# Substitutions in a minibinder against an Asp23/Gls24 family protein

The starting design was a 78-residue minibinder, modelled against an Asp23/Gls24 family envelope stress response protein from Streptomycetaceae.

Target sequence: MDRPGVVAQRGGERVADRVYRRIAAKAAADALAPAWLGRPGRGPYPKVSALLSHGRVRLTLHLELPFPSDVGALSRSARDAACRTVTELTGTPVTGADVIVDRLHPAAAG

Starting binder: MANLSELLERAMEKYKDEIEKLPDPGENLVIVVFEDEVYLGPDLDANKKKVARIRITADMSEEEFVEKFGEALRKILQ

Predicted complex (target, then binder):
Amino acid sequence: MDRPGVVAQRGGERVADRVYRRIAAKAAADALAPAWLGRPGRGPYPKVSALLSHGRVRLTLHLELPFPSDVGALSRSARDAACRTVTELTGTPVTGADVIVDRLHPAAAG
Amino acid sequence: MANLSELLERAMEKYKDEIEKLPDPGENLVIVVFEDEVYLGPDLDANKKKVARIRITADMSEEEFVEKFGEALRKILQ
Repeated sequence: MDRPGVVAQRGGERVADRVYRRIAAKAAADALAPAWLGRPGRGPYPKVSALLSHGRVRLTLHLELPFPSDVGALSRSARDAACRTVTELTGTPVTGADVIVDRLHPAAAG
Repeated sequence: MANLSELLERAMEKYKDEIEKLPDPGENLVIVVFEDEVYLGPDLDANKKKVARIRITADMSEEEFVEKFGEALRKILQ
């Protein structure tokens, strides 16, 4: 009847929401890892909000990025990776993904 | 005031129709928080006219911020 793991048993929306968030955050982190040049920036970032509506999901990515850097290119890379991976792994279309860079980390001047 | 990240999400929801009118269809809004300033635009490395800035003060209410967010979006759309 119900199968734990893929579909939530208590409220499919809550478990699925967490799945979208975890997939997107991992994909975004992987896309950003080269920009960090081996620095451990794993705290709570990337953080993802997922809104499921009408069988589609909208993501909001919260990032920290190194600075100076090409913030636009890094943001697009993280967004694209998150959207692609969410759709590939869940089959759910992603209607959009906004990016909020909560903090820029100065690499040298601190 | 308590959590700028959550306030930004609420502002984006309030103004989502205006955000979709930004000139780069297919790209979504990018917002950068740096110190006490918030920068926003559809492409932060392309054109100063497509980037707006909001300065946050300690006394700024959530309503004031959301209002300034809307003003910033309208400035970008002009």

The binder's first strand paired with a target strand, with binder L29, I31 and V33 making backbone hydrogen bonds along target V99 and V101. Its first helix lay across the neighbouring surface, around target T60, H62 and I100. All structures and binding effects here came from computation, not experiment.

Each candidate was made from the best design so far, called the reference, and compared with it. Substitutions always refer to the binder.

## 1. E9W

E9, in the first helix, hydrogen-bonded to target S49 and H62 and rested against T60 and H62. Swapped into the reference, tryptophan impaired predicted binding. The candidate could not be placed reliably, perhaps because a bulky indole suits this polar patch poorly.

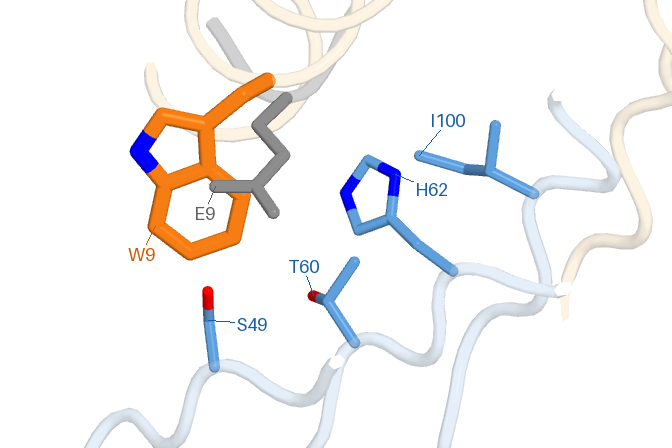
E9W, with the old side chain in gray, the new one in orange, and target S49, T60, H62 and I100 in blue. Dashes in these pictures mark polar contacts in a single prediction; the text follows the consensus of the predictions, so the two can differ.

## 2. L29I

L29, in the first strand, used its backbone to hydrogen-bond with target D98 and V99. In silico, the isoleucine variant's affinity declined sharply relative to the reference. No dependable binding mode emerged. Isoleucine offers the same backbone groups, so those bonds do not explain the loss, though side-chain shape may.

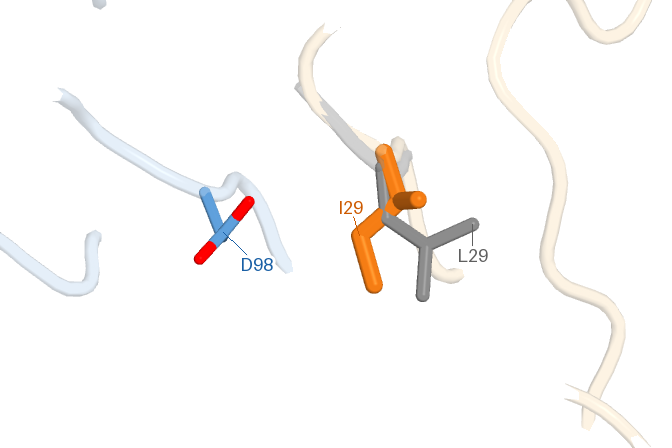
L29I beside target D98.

## 3. E9R

Arginine replaced the glutamate that bonded to target S49 and H62. The predicted outcome was a large loss of affinity. The bound arrangement was uncertain, but exchanging a negative hydrogen-bond acceptor for a longer, positive donor plausibly mismatched those partners.

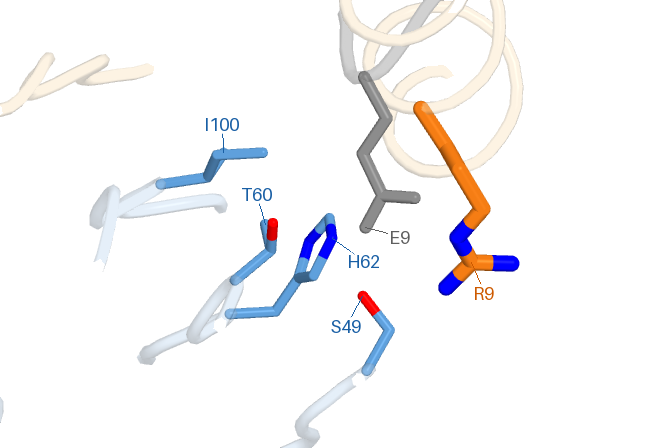
E9R with target S49, T60, H62 and I100.

## 4. S5H

S5, early in the first helix, hydrogen-bonded to target D102. With histidine there, the binder was predicted to underperform the reference. Its contacts could not be read with confidence; the ring may be too large to reproduce serine's close approach.

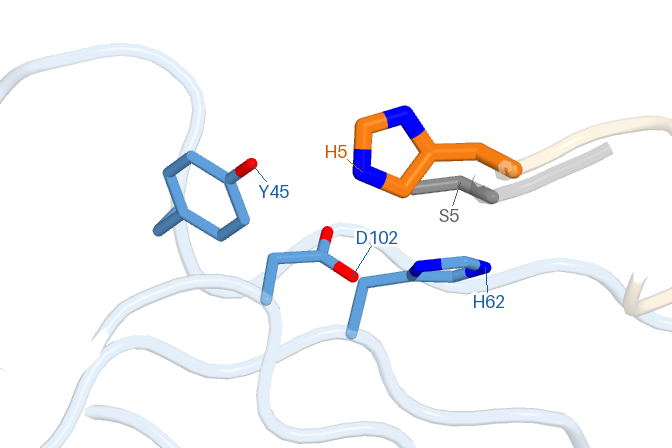
S5H near target Y45, H62 and D102.

## 5. E9Q

Glutamine put a similarly sized amide in place of the carboxylate facing target S49 and H62. This left the design a weaker binder in the calculations, with no settled placement. The result suggested that glutamate's charge or acceptor pattern mattered beyond its shape.

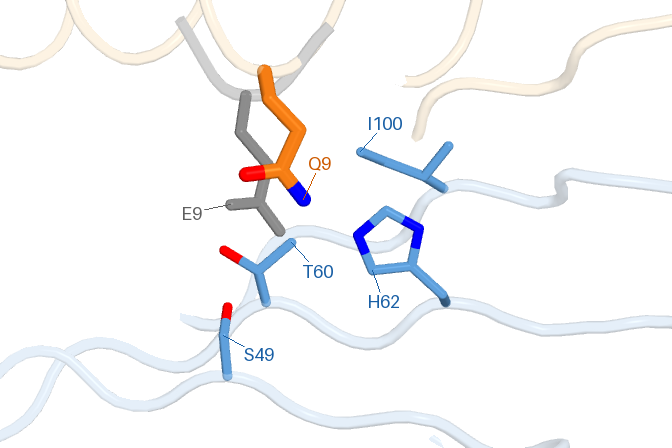
E9Q alongside target S49, T60, H62 and I100.

## 6. M12Y

M12, in the first helix, lay against target T60, D98 and I100. Introducing tyrosine severely impaired modelled binding. No trustworthy complex resulted, possibly because a rigid ring cannot follow this surface as flexible methionine can.

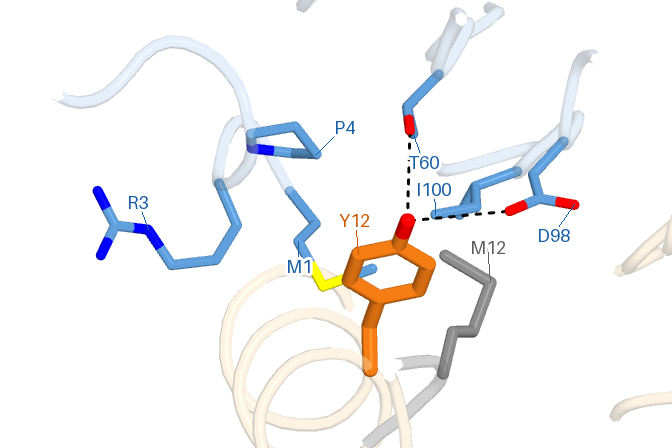
M12Y with nearby target residues, including T60, D98 and I100.

## 7. V30R

V30, in the first strand, only grazed target S75 and V99. The arginine variant's computed affinity fell far below the reference's. Its position on the target was unresolved, but a long, charged side chain may have been hard to accommodate between the target's helix and strand.

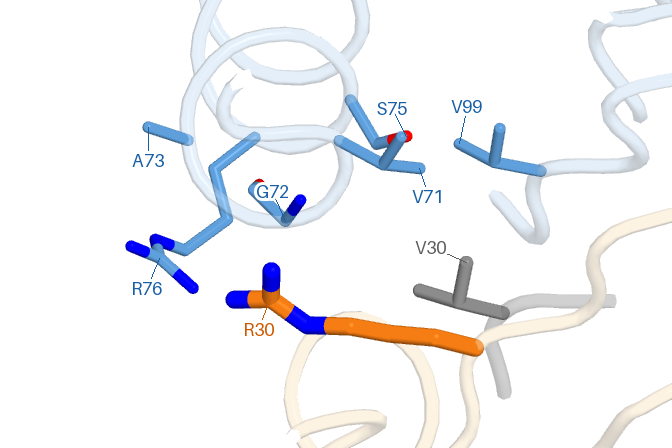
V30R laid onto the earlier design's pose, with target V71, G72, A73, S75, R76 and V99.

## 8. L8E

L8, in the first helix, made hydrophobic contact with target I100. For glutamate, the prediction was a large drop in affinity. There was no convincing bound structure; the cost of burying a carboxylate against isoleucine is a likely explanation.

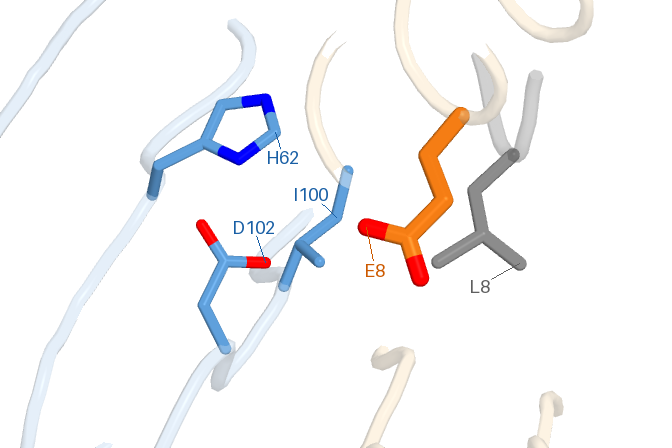
L8E near target H62, I100 and D102.

## 9. E9S

Serine shortened the side chain that reached target S49, T60 and H62. This candidate underperformed the reference in the predictions and lacked a reliable pose. Taken with tryptophan, arginine and glutamine, it suggested that the site prefers a carboxylate with glutamate's reach.

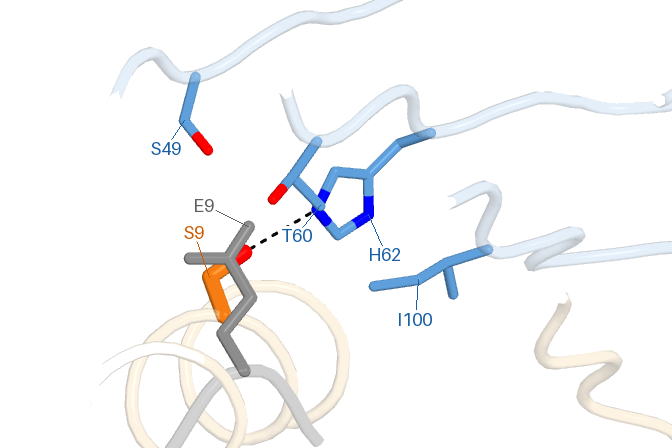
E9S facing target S49, T60, H62 and I100.

## 10. I31F

I31 paired its backbone with target V99 and V101 while leaning on I100. Phenylalanine left the design a much weaker predicted binder, without a well-defined placement. Replacing a strand-favoring, beta-branched residue with a larger ring may have disturbed the central pairing.

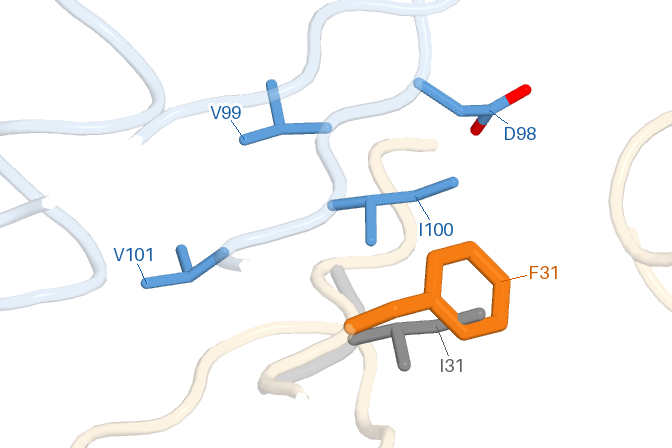
I31F beside target D98, V99, I100 and V101.

## 11. N28F

N28, in the loop before the first strand, touched target G96 and A97 and hydrogen-bonded to the A97 backbone. Swapped into the reference, phenylalanine greatly boosted predicted binding.

F28 settled against target S75, R76, R79, D98 and V99, and binder V30 gained firmer contact with S75. The ring probably filled space between the target's helix and strand, where valine and the arginine stems offer nonpolar surface. This candidate became the reference.

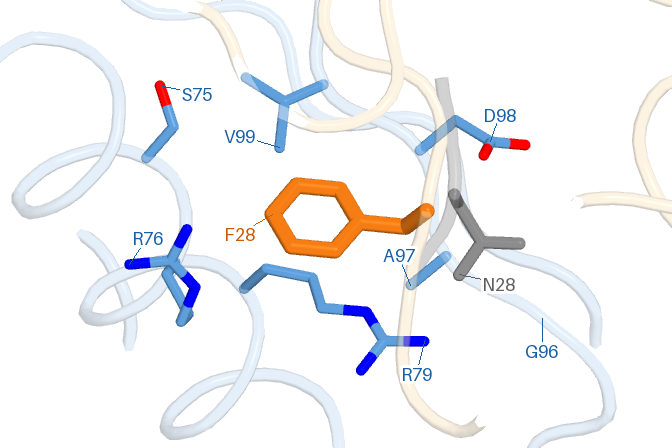
N28F among target S75, R76, R79, G96, A97, D98 and V99.

## 12. P23L

P23 sat in a binder loop without persistent target contact. In silico, the leucine variant's affinity improved over the reference.

L23 made no lasting contact either, although binder F34 regained the packing against target L104 seen in the starting design. Direct contacts do not explain the gain; removing proline's backbone restriction may have let the loop adjust. P23L was carried forward alongside N28F.

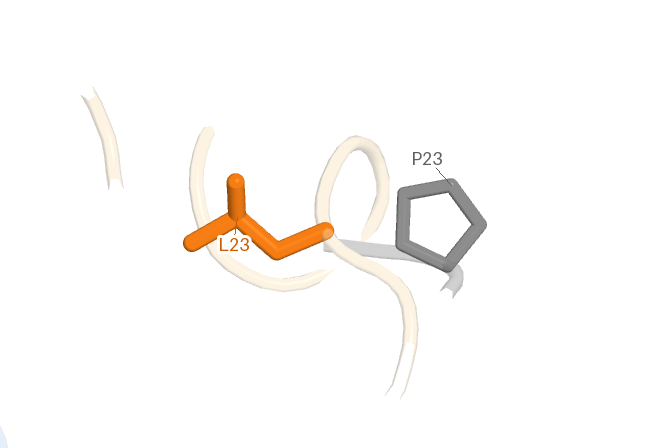
P23L, with no target residue close enough to be drawn.

## 13. L29Y

In the reference, L29 rested against target D98 and made backbone hydrogen bonds to D98 and V99. The predicted outcome for tyrosine was a large loss of affinity. Y29 retained all these interactions, so the contacts leave the result unexplained. As with isoleucine, the new shape may have fitted the binder's own fold less well.

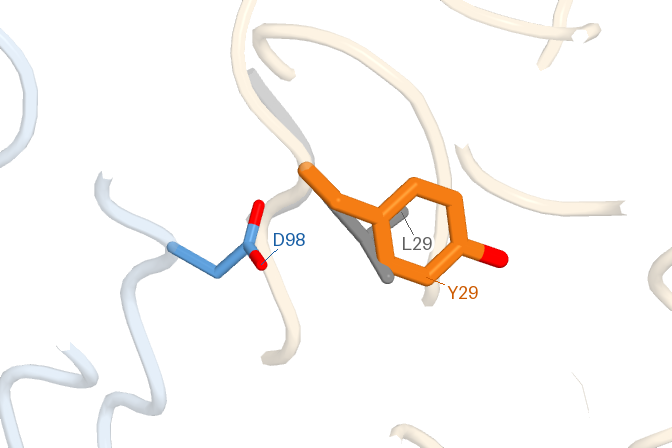
L29Y next to target D98.

## 14. L8A

Alanine trimmed the leucine that lay against target I100. The resulting binder was computed to underperform the reference. A8 only brushed I100, while binder E9 lost its packing against target H62, as did binder F28 against target D98. Together with L8E, this pointed to a need for hydrophobic bulk.

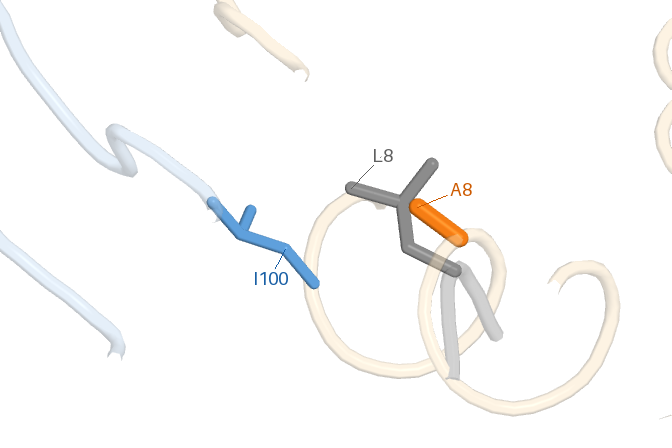
L8A opposite target I100.

## 15. E27D

E27, in a binder loop, made glancing contact with target R76 and R79. Aspartate left the design a weaker binder in the model. D27 formed a salt bridge with R76, but packing was lost between binder F28 and target D98, and between binder F34 and target L104. The shorter side chain may have secured its ion pair at the expense of the wider fit.

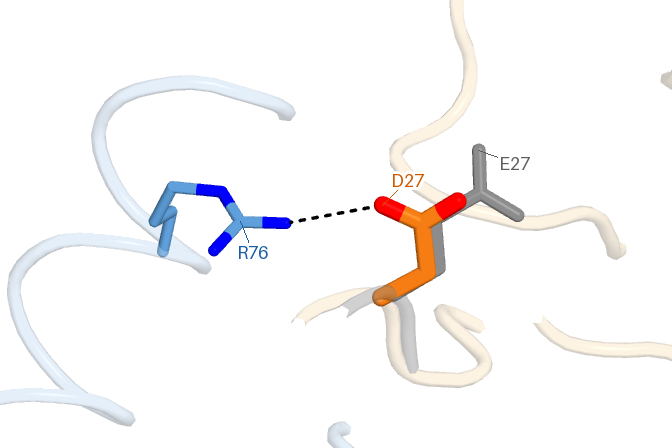
E27D with target R76.

## 16. L44Q

L44, in a later binder loop, had no sustained contact with the target. Substituting glutamine did not appreciably alter predicted binding. Q44 lightly touched target R76, and binder F28 lost its contact with target D98. The position seemed peripheral, and the substitution was not kept.

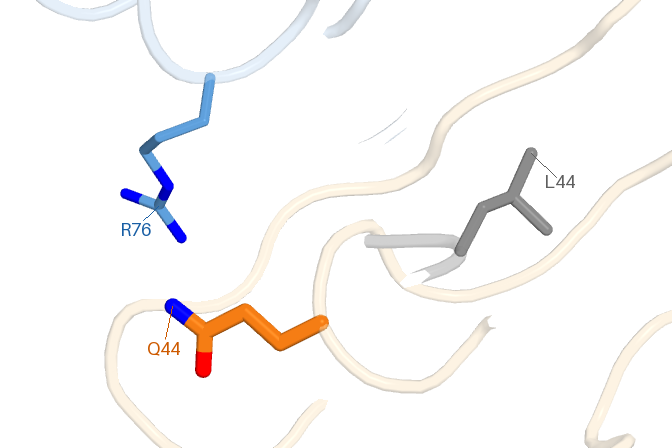
L44Q near target R76, with the old binder laid onto the new pose.

## 17. F34W

F34, in the first strand, sat against target L104. The tryptophan variant's computed affinity was on par with the reference. W34 kept the same contact, suggesting that either aromatic ring could cover this leucine. The reference retained phenylalanine.

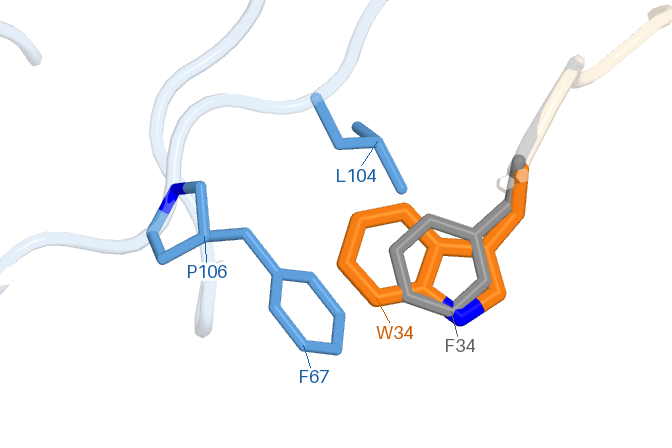
F34W with target F67, L104 and P106.

## The final design and what the target wants

The best design combined P23L and N28F. It was predicted to bind far better than the starting design, with a confidently modelled interface.

Final binder: MANLSELLERAMEKYKDEIEKLLDPGEFLVIVVFEDEVYLGPDLDANKKKVARIRITADMSEEEFVEKFGEALRKILQ

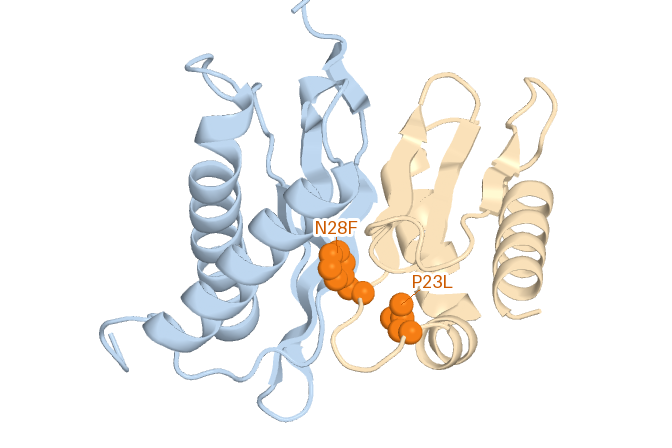
The final complex, with the target in pale blue, the binder in pale orange, and the P23L and N28F side chains as orange spheres.

The predictions favored a binder strand paired with target V99 and V101 through L29, I31 and V33. Flanking it, they favored phenylalanine at binder position 28, against target R76, R79, D98 and V99, and accepted either phenylalanine or tryptophan at 34, against target L104. Leucine was preferred to proline at binder position 23, apparently indirectly. Target R76 also formed a hydrogen bond with the binder's G26 backbone and a salt bridge with its D43, though neither position was varied.

On the binder helix, the predictions favored small, polar S5 at target D102, hydrophobic L8 and flexible M12 over target I100, and acidic E9 at target S49 and H62. They argued against rings at binder positions 5, 12 and 31, isoleucine or tyrosine at 29, arginine at 30, charging or shrinking L8, removing E9's carboxylate, and shortening E27 to aspartate, even though that added a salt bridge.